# Review of a minibinder against a Rhodococcus ANR family transcriptional regulator

Target sequence: MGYYTDRLNKKRAKASQERQIGHAQSARKHVKEEADHWRKEAEHAAATGQYDYAIECWNMVAAMNDAYAGATHEILLRRKAMGY

Starting binder sequence: MVSKKRKRRKKIAKLLAEILRKQEEAAELLEEMRNSKFPPPELINEFSKIMQETIDLWDELFDLVDADDVDEFEDELEEFRRRRRR

The two are predicted to dock like this:
Amino acid sequence: MGYYTDRLNKKRAKASQERQIGHAQSARKHVKEEADHWRKEAEHAAATGQYDYAIECWNMVAAMNDAYAGATHEILLRRKAMGY
Amino acid sequence: MVSKKRKRRKKIAKLLAEILRKQEEAAELLEEMRNSKFPPPELINEFSKIMQETIDLWDELFDLVDADDVDEFEDELEEFRRRRRR
């Protein structure tokens, strides 16, 4: 194929990576906000004697931290793919 | 040039090791809270602090890792996850 087709394909690939980075950044922000939510819920549960529920909330915080690590990793992989 | 890259990679490894250590501490605290009839607020506050510090360490890694560090970062992350499963 010709020069113009190759340029269009590269432009589309770059735009796709930028969209996926945007999705991953939104996910990263969301799970950080979810971790904050579950942390506050756990603190409230503990303060009101709901210790079993507080533990479940802390498990959710740990799960959100793992998701944060995964979203961070995805962004770094996509940066590498774009030639960073 | 090479010494800057080597210093950055040493710091990446150090930060991942600190994350692993903090996750192990958090798991121990979580188990202690689970086994306690009345977990003291000090345990809960320490667990909350460790979870926030772990997020801050990921943010520091995110700012530190460059495109040509990514292979080293993945090697360290894989080693980190193996230790976490054990």

The site on the target, an ANR family transcriptional regulator from Rhodococcus, was mostly helical. It ran from a hydrophobic patch at Tyr51, Ile55 and Trp58, through Asn65 and Tyr68, to Leu76, Lys80 and the terminal Tyr84, with Arg28 and Lys32 alongside. The 86-residue binder laid its second helix along this surface, flanked by its first and third helices. All structures and binding effects here were computed, and only experiments could confirm them.

Mutant 1. Glutamine in place of the binder's Glu74 left predicted binding about level with the starting design, which remained the running best. Glutamate in the third helix had hydrogen-bonded to the target's His73, whereas glutamine only grazed the target's Lys80. The binder's Arg81 moved against the histidine as its Phe73 withdrew, suggesting that contacts here could be traded.

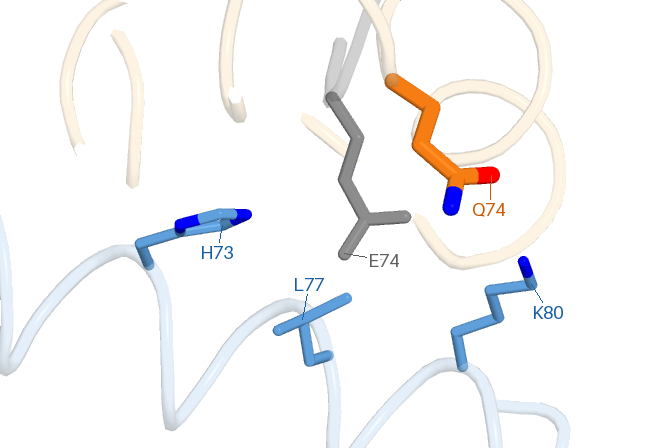
Glutamine in place of Glu74 near the target's His73, Leu77 and Lys80, with the old side chain gray, the new one orange and target residues blue. Only one of the repeated predictions is pictured each time, with dashes for its possible hydrogen bonds; a bond that most other predictions lack is treated as absent in the text.

Mutant 2. Valine in place of the binder's Ile55 brought a large predicted loss. Isoleucine in the second helix had rested against the target's Lys32, Asn65 and Tyr68, and with valine no reliable complex could be modelled. Valine is just one carbon shorter, so this position probably needed the longer reach.

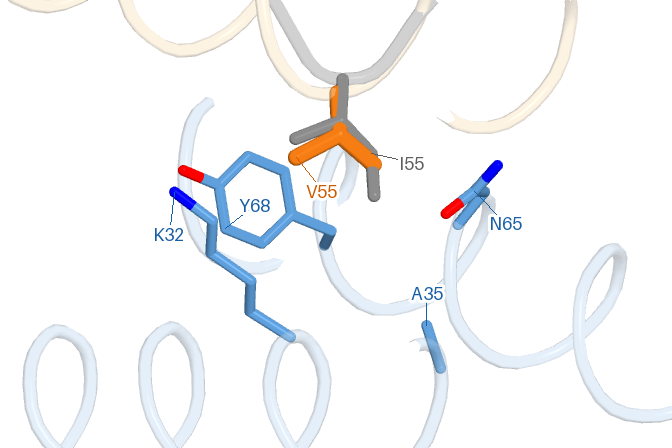
Valine in place of Ile55, with the target's Lys32, Ala35, Asn65 and Tyr68.

Mutant 3. Tyrosine in place of the binder's Phe62, with leucine in place of Val70, made little predicted difference. The tyrosine added hydrogen bonds to the target's Gln25 and Arg79 but left its Leu76, which the new leucine reached. The binder's Phe73 also lost its packing. These changes may have offset one another, and neither substitution was kept.

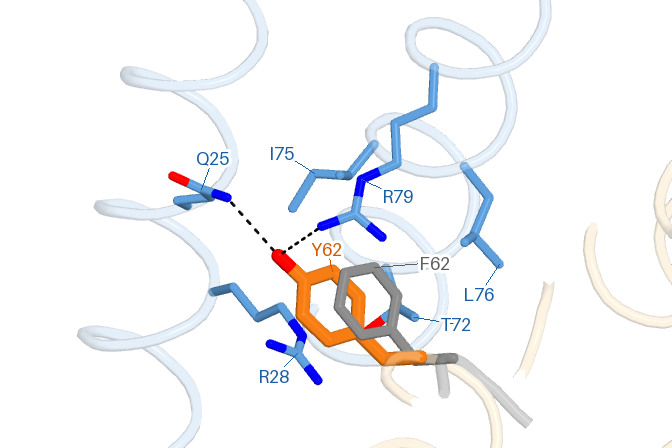
Tyrosine in place of Phe62, with the target's Gln25, Arg28, Thr72, Ile75, Leu76 and Arg79.

Mutant 4. With valine in place of the binder's Asp68, predicted binding held steady. The aspartate in the third helix had no consistent partner on the target, and valine merely brushed the target's Leu76. The binder adopted a different pose, so this was not a purely local comparison.

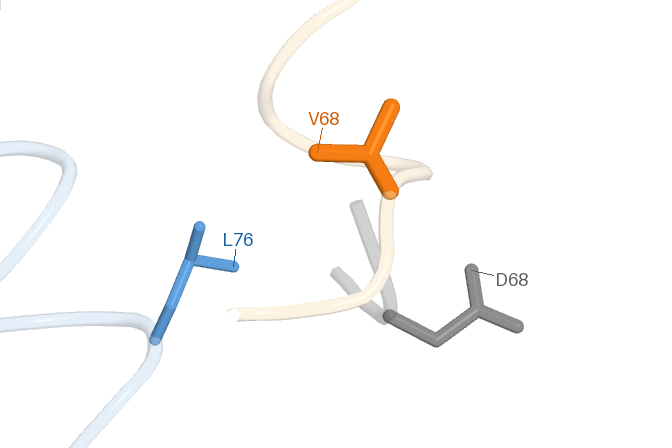
Valine in place of Asp68 near the target's Leu76, with the old binder overlaid on the new pose.

Mutant 5. Lysine in place of the binder's Ala67 produced neither a predicted gain nor a loss. Alanine had touched the target's Tyr84, and lysine reached Gly83 as well. The end of the target's chain apparently had room for a long side chain but little to offer it.

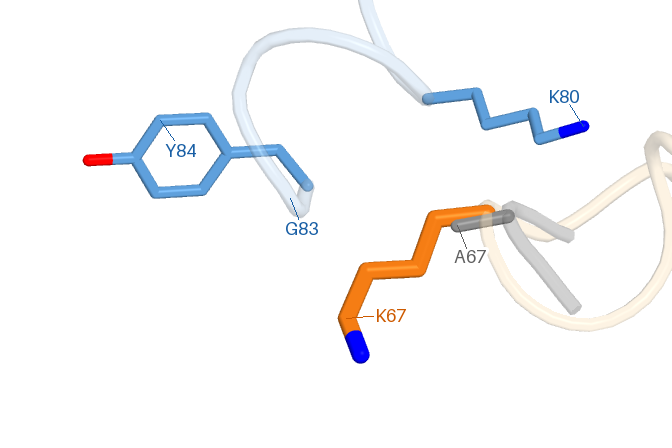
Lysine in place of Ala67, with the target's Lys80, Gly83 and Tyr84.

Mutant 6. Threonine in place of the binder's Ile55 and leucine in place of Val65 together caused a large predicted loss. No dependable pose remained. Threonine is shorter and more polar than isoleucine, making it a plausible cause given mutant 2. However, Val65 had sat against the target's Leu76, and enlarging that loop residue may also have mattered.

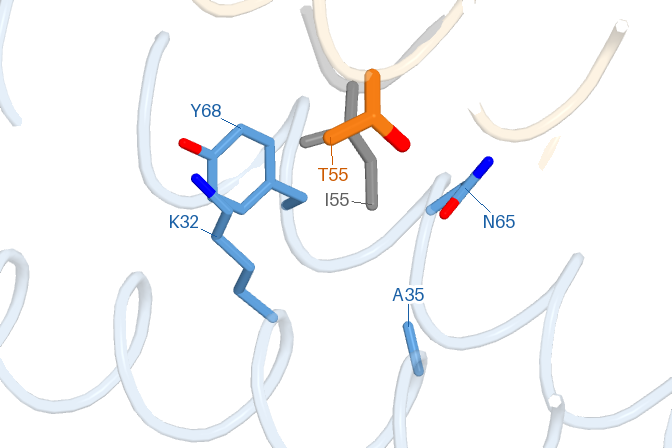
Threonine in place of Ile55, overlaid on the earlier design's pose, with the target's Lys32, Ala35, Asn65 and Tyr68.

Mutant 7. Lysine in place of the binder's Arg34 gave a predicted gain and became the running best. Arginine in the first helix had only skimmed the target's Ile55 and Asn59, while lysine settled against that isoleucine. The binder's Met51 also added packing on the target's Asn65. Lysine's slimmer tip may have let its hydrocarbon stem lie closer while preserving the charge.

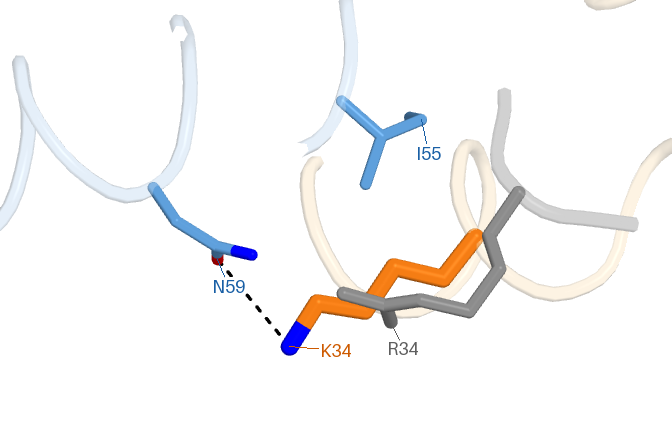
Lysine in place of Arg34, with the target's Ile55 and Asn59.

Mutant 8. A large predicted loss followed from proline in place of the binder's Glu74. The glutamate had hydrogen-bonded to the target's His73, and the mutant had no trustworthy pose. Glutamine had given up that bond without a predicted cost, so the likelier cause was disruption of the third helix: proline restricts the backbone and lacks an amide hydrogen.

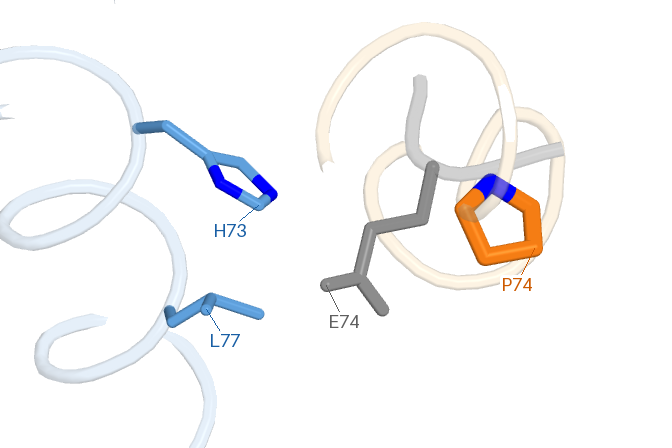
Proline in place of Glu74, with the target's His73 and Leu77.

Mutant 9. Leucine in place of the binder's Lys34 registered a predicted loss. Both side chains lay against the target's Ile55, so local contacts did not explain it. Farther away, the binder's Phe73 lost its packing and Glu74 its hydrogen bond, though similar changes had been tolerated in mutant 1. A more hydrophobic side chain was evidently not enough here.

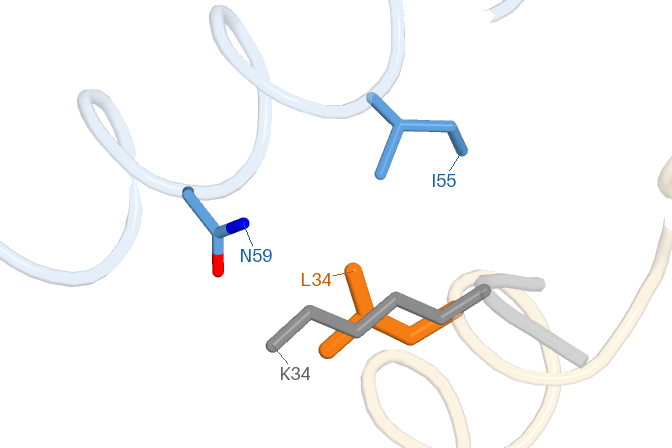
Leucine in place of Lys34, with the target's Ile55 and Asn59.

Mutant 10. Leucine in place of the binder's Thr54 left the prediction essentially unchanged. Both residues made only glancing contact with the target's Asn65. Unlike its neighbour at position 55, this side chain seemed poorly placed to bury added bulk against the target.

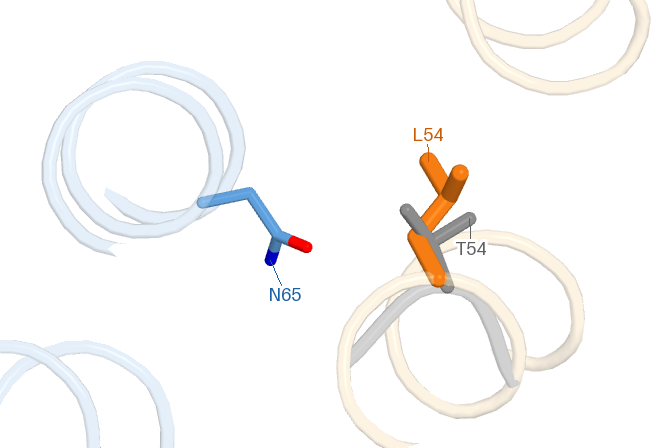
Leucine in place of Thr54, with the target's Asn65.

Mutant 11. Leucine in place of the binder's Phe62 yielded a predicted gain and was carried into the running best. It gave up the ring's contact with the target's Arg28 but kept Thr72, Ile75, Leu76 and Arg79, adding a backbone hydrogen bond to Arg79. The smaller side chain may have let the end of the second helix sit closer, although the binder's Ile55 slipped off the target's Asn65.

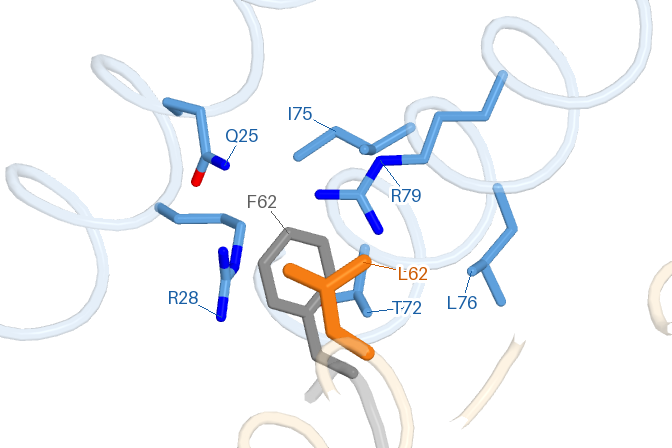
Leucine in place of Phe62, with the target's Gln25, Arg28, Thr72, Ile75, Leu76 and Arg79.

Mutant 12. Lysine in place of the binder's Phe38, combined with asparagine in place of Ile44, produced a predicted gain, and both entered the running best. Lysine preserved the loop's contact with the target's Tyr51. Asparagine still lay against the target's Trp58 and added a hydrogen bond, plausibly to the indole NH. Elsewhere, the binder's Ile55 regained the target's Asn65, and its Ala67 formed a main-chain hydrogen bond with the target's Tyr84. Neither substitution could be credited alone.

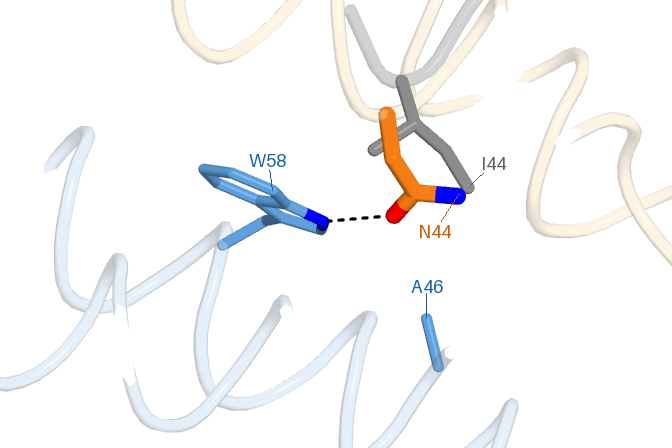
Asparagine in place of Ile44, with the target's Ala46 and Trp58.

Mutant 13. Tyrosine in place of the binder's Leu62 led to a large predicted loss. It reached the target's Gln25 and Arg28 but abandoned Leu76 and Arg79, including the backbone hydrogen bond. The ring probably disturbed the close fit that leucine allowed. Tyrosine had been tolerated in mutant 3, but there it replaced another aromatic residue, came with Leu70 and faced an earlier running best.

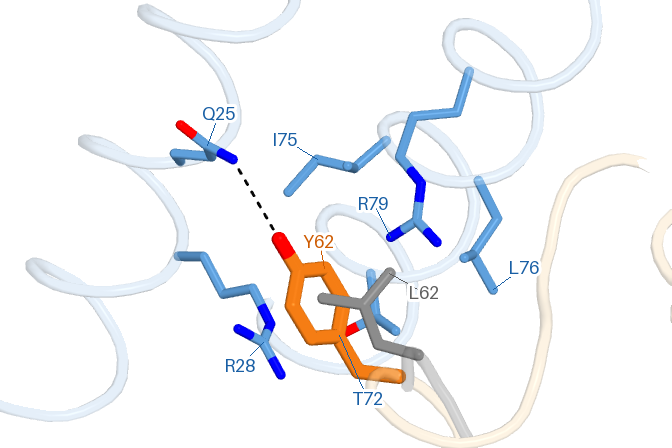
Tyrosine in place of Leu62, with the target's Gln25, Arg28, Thr72, Ile75, Leu76 and Arg79.

Mutant 14. Isoleucine in place of the binder's Met51, with proline in place of Asp66, incurred a large predicted loss. Isoleucine kept packing on the target's Val61 and Asn65 but lost Ala62 and the backbone hydrogen bond to Asn65. Position 66 remained marginal, brushing the target's Arg79 instead of Tyr84. Either a branched side chain in the central helix or a stiffened loop could have been responsible.

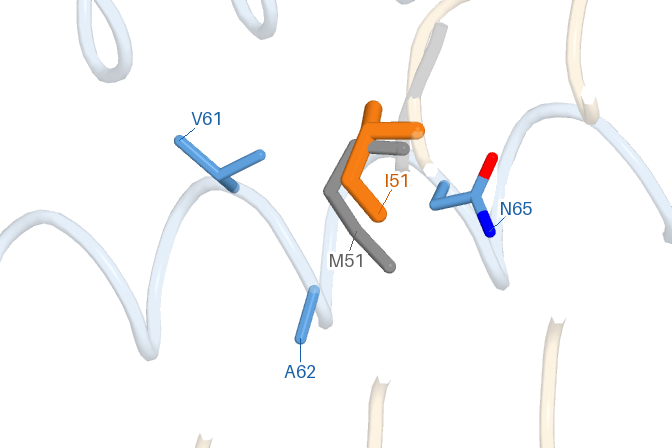
Isoleucine in place of Met51, with the target's Val61, Ala62 and Asn65.

Mutant 15. Lysine in place of the binder's Ala67, now on the updated running best, again had no clear predicted effect. It retained the target's Gly83 but lost both packing and the main-chain hydrogen bond with Tyr84. Those terminal contacts therefore appeared dispensable.

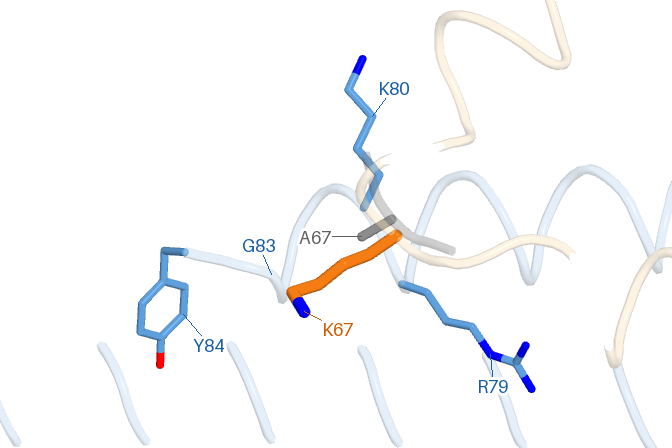
Lysine in place of Ala67, with the target's Arg79, Lys80, Gly83 and Tyr84.

Mutant 16. Valine in place of the binder's Pro39 and alanine in place of Arg82 were together neutral in the prediction. Valine extended the loop's contact from the target's Tyr51 to Ala46 and Ile55, while position 82 stayed unengaged. The extra packing may have been offset by losing proline's rigidity, and the pair was not kept.

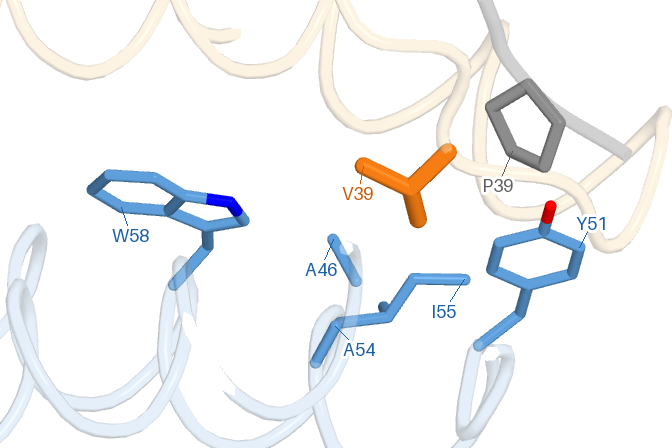
Valine in place of Pro39, with the target's Ala46, Tyr51, Ala54, Ile55 and Trp58.

Mutant 17. Aspartate in place of the binder's Val70 resulted in a large predicted loss. Valine had nestled against the target's Leu76 and Lys80, whereas aspartate held no lasting contact despite the nearby positive charge. The third helix rearranged its contacts, with the binder's Glu74 switching from the target's His73 to Lys80. Since leucine had been tolerated in mutant 3, the position seemed to need a nonpolar side chain.

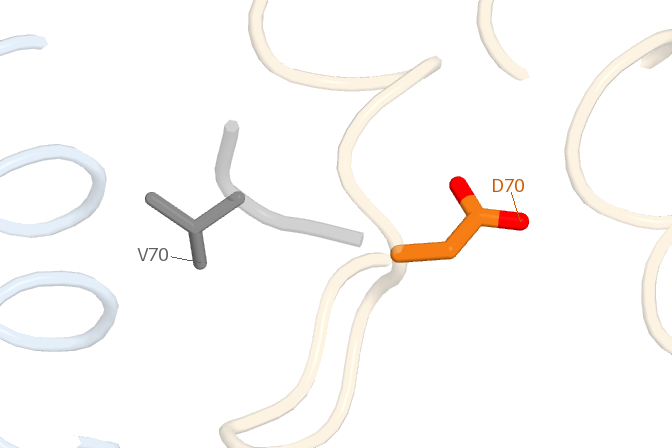
Aspartate in place of Val70, with the old binder overlaid on the new pose and no target residue near enough to draw.

Mutant 18. Glutamine in place of the binder's Asn44, together with alanine in place of Phe47, came out as a predicted loss. Both positions still touched the target's Trp58, and glutamine kept the hydrogen bond, but the binder's Ser48 left that ring. Removing phenylalanine's broad surface was a plausible cause, though the longer amide could also have contributed.

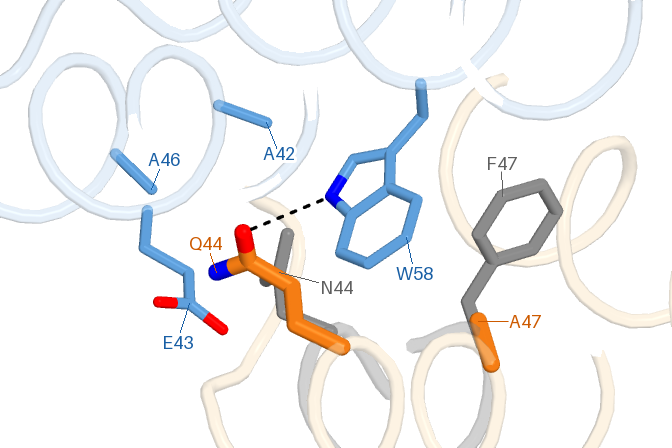
Glutamine in place of Asn44 and alanine in place of Phe47, with the target's Ala42, Glu43, Ala46 and Trp58.

Mutant 19. Leucine in place of the binder's Phe73 and glutamate in place of Arg81 showed a predicted loss. Phenylalanine had contacted the target's His73 and Leu76, and leucine held neither. The new glutamate hydrogen-bonded to that histidine while the binder's Glu74 turned to the target's Lys80. Phe73 had disengaged in earlier neutral mutants, so its lost packing was an incomplete explanation.

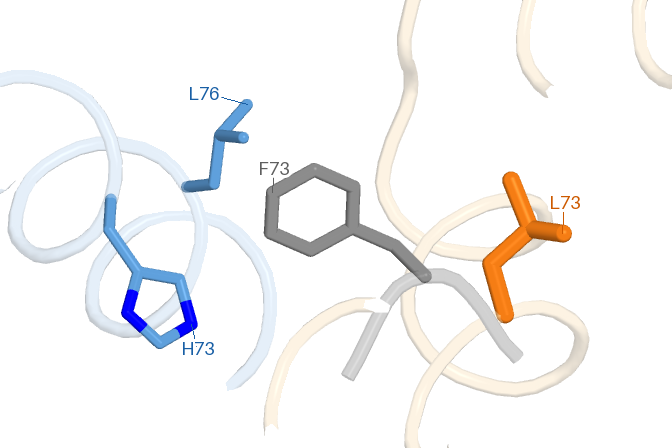
Leucine in place of Phe73, with the target's His73 and Leu76.

The best design overall was mutant 12, carrying Lys34, Lys38, Asn44 and Leu62. It showed a large predicted gain over the start, with a confidently modelled interface.

Final binder sequence: MVSKKRKRRKKIAKLLAEILRKQEEAAELLEEMKNSKKPPPELNNEFSKIMQETIDLWDELLDLVDADDVDEFEDELEEFRRRRRR

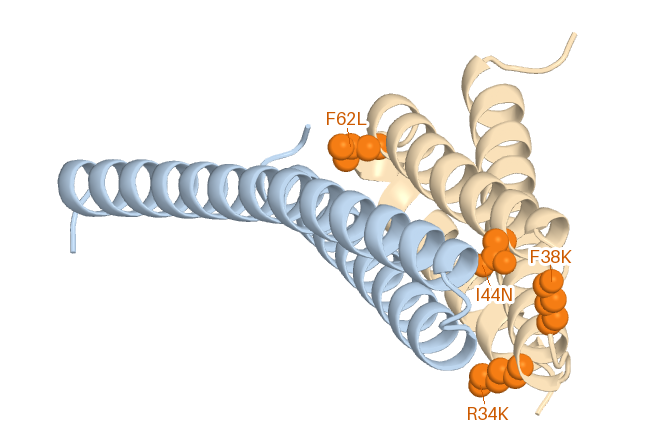
The final complex, with the target pale blue, the binder pale orange and side chains that differ from the start as orange spheres.

For this target, the predictions favored a central helix with closely fitted hydrophobic side chains. Binder position 55 did best as isoleucine against the target's Lys32, Asn65 and Tyr68, and position 62 as leucine against its Thr72, Ile75, Leu76 and Arg79. Position 70 needed a nonpolar residue beside the target's Leu76 and Lys80. The binder's Phe47, Met51 and Phe73 looked worth preserving, though each was changed only in a pair. Its Trp58 and Asp59, packed on the target's Tyr68 with the aspartate also pairing with Arg28, were never varied.

At the other end of the site, the predictions favored lysine at binder position 34 against the target's Ile55, and the Lys38 and Asn44 pair against the target's Tyr51 and Trp58. They argued against shortening binder position 55, putting tyrosine in place of Leu62, placing aspartate at 70 or introducing proline at 74. Added bulk at binder positions 54 and 67, or a hydrophobic residue at 68, offered no predicted benefit.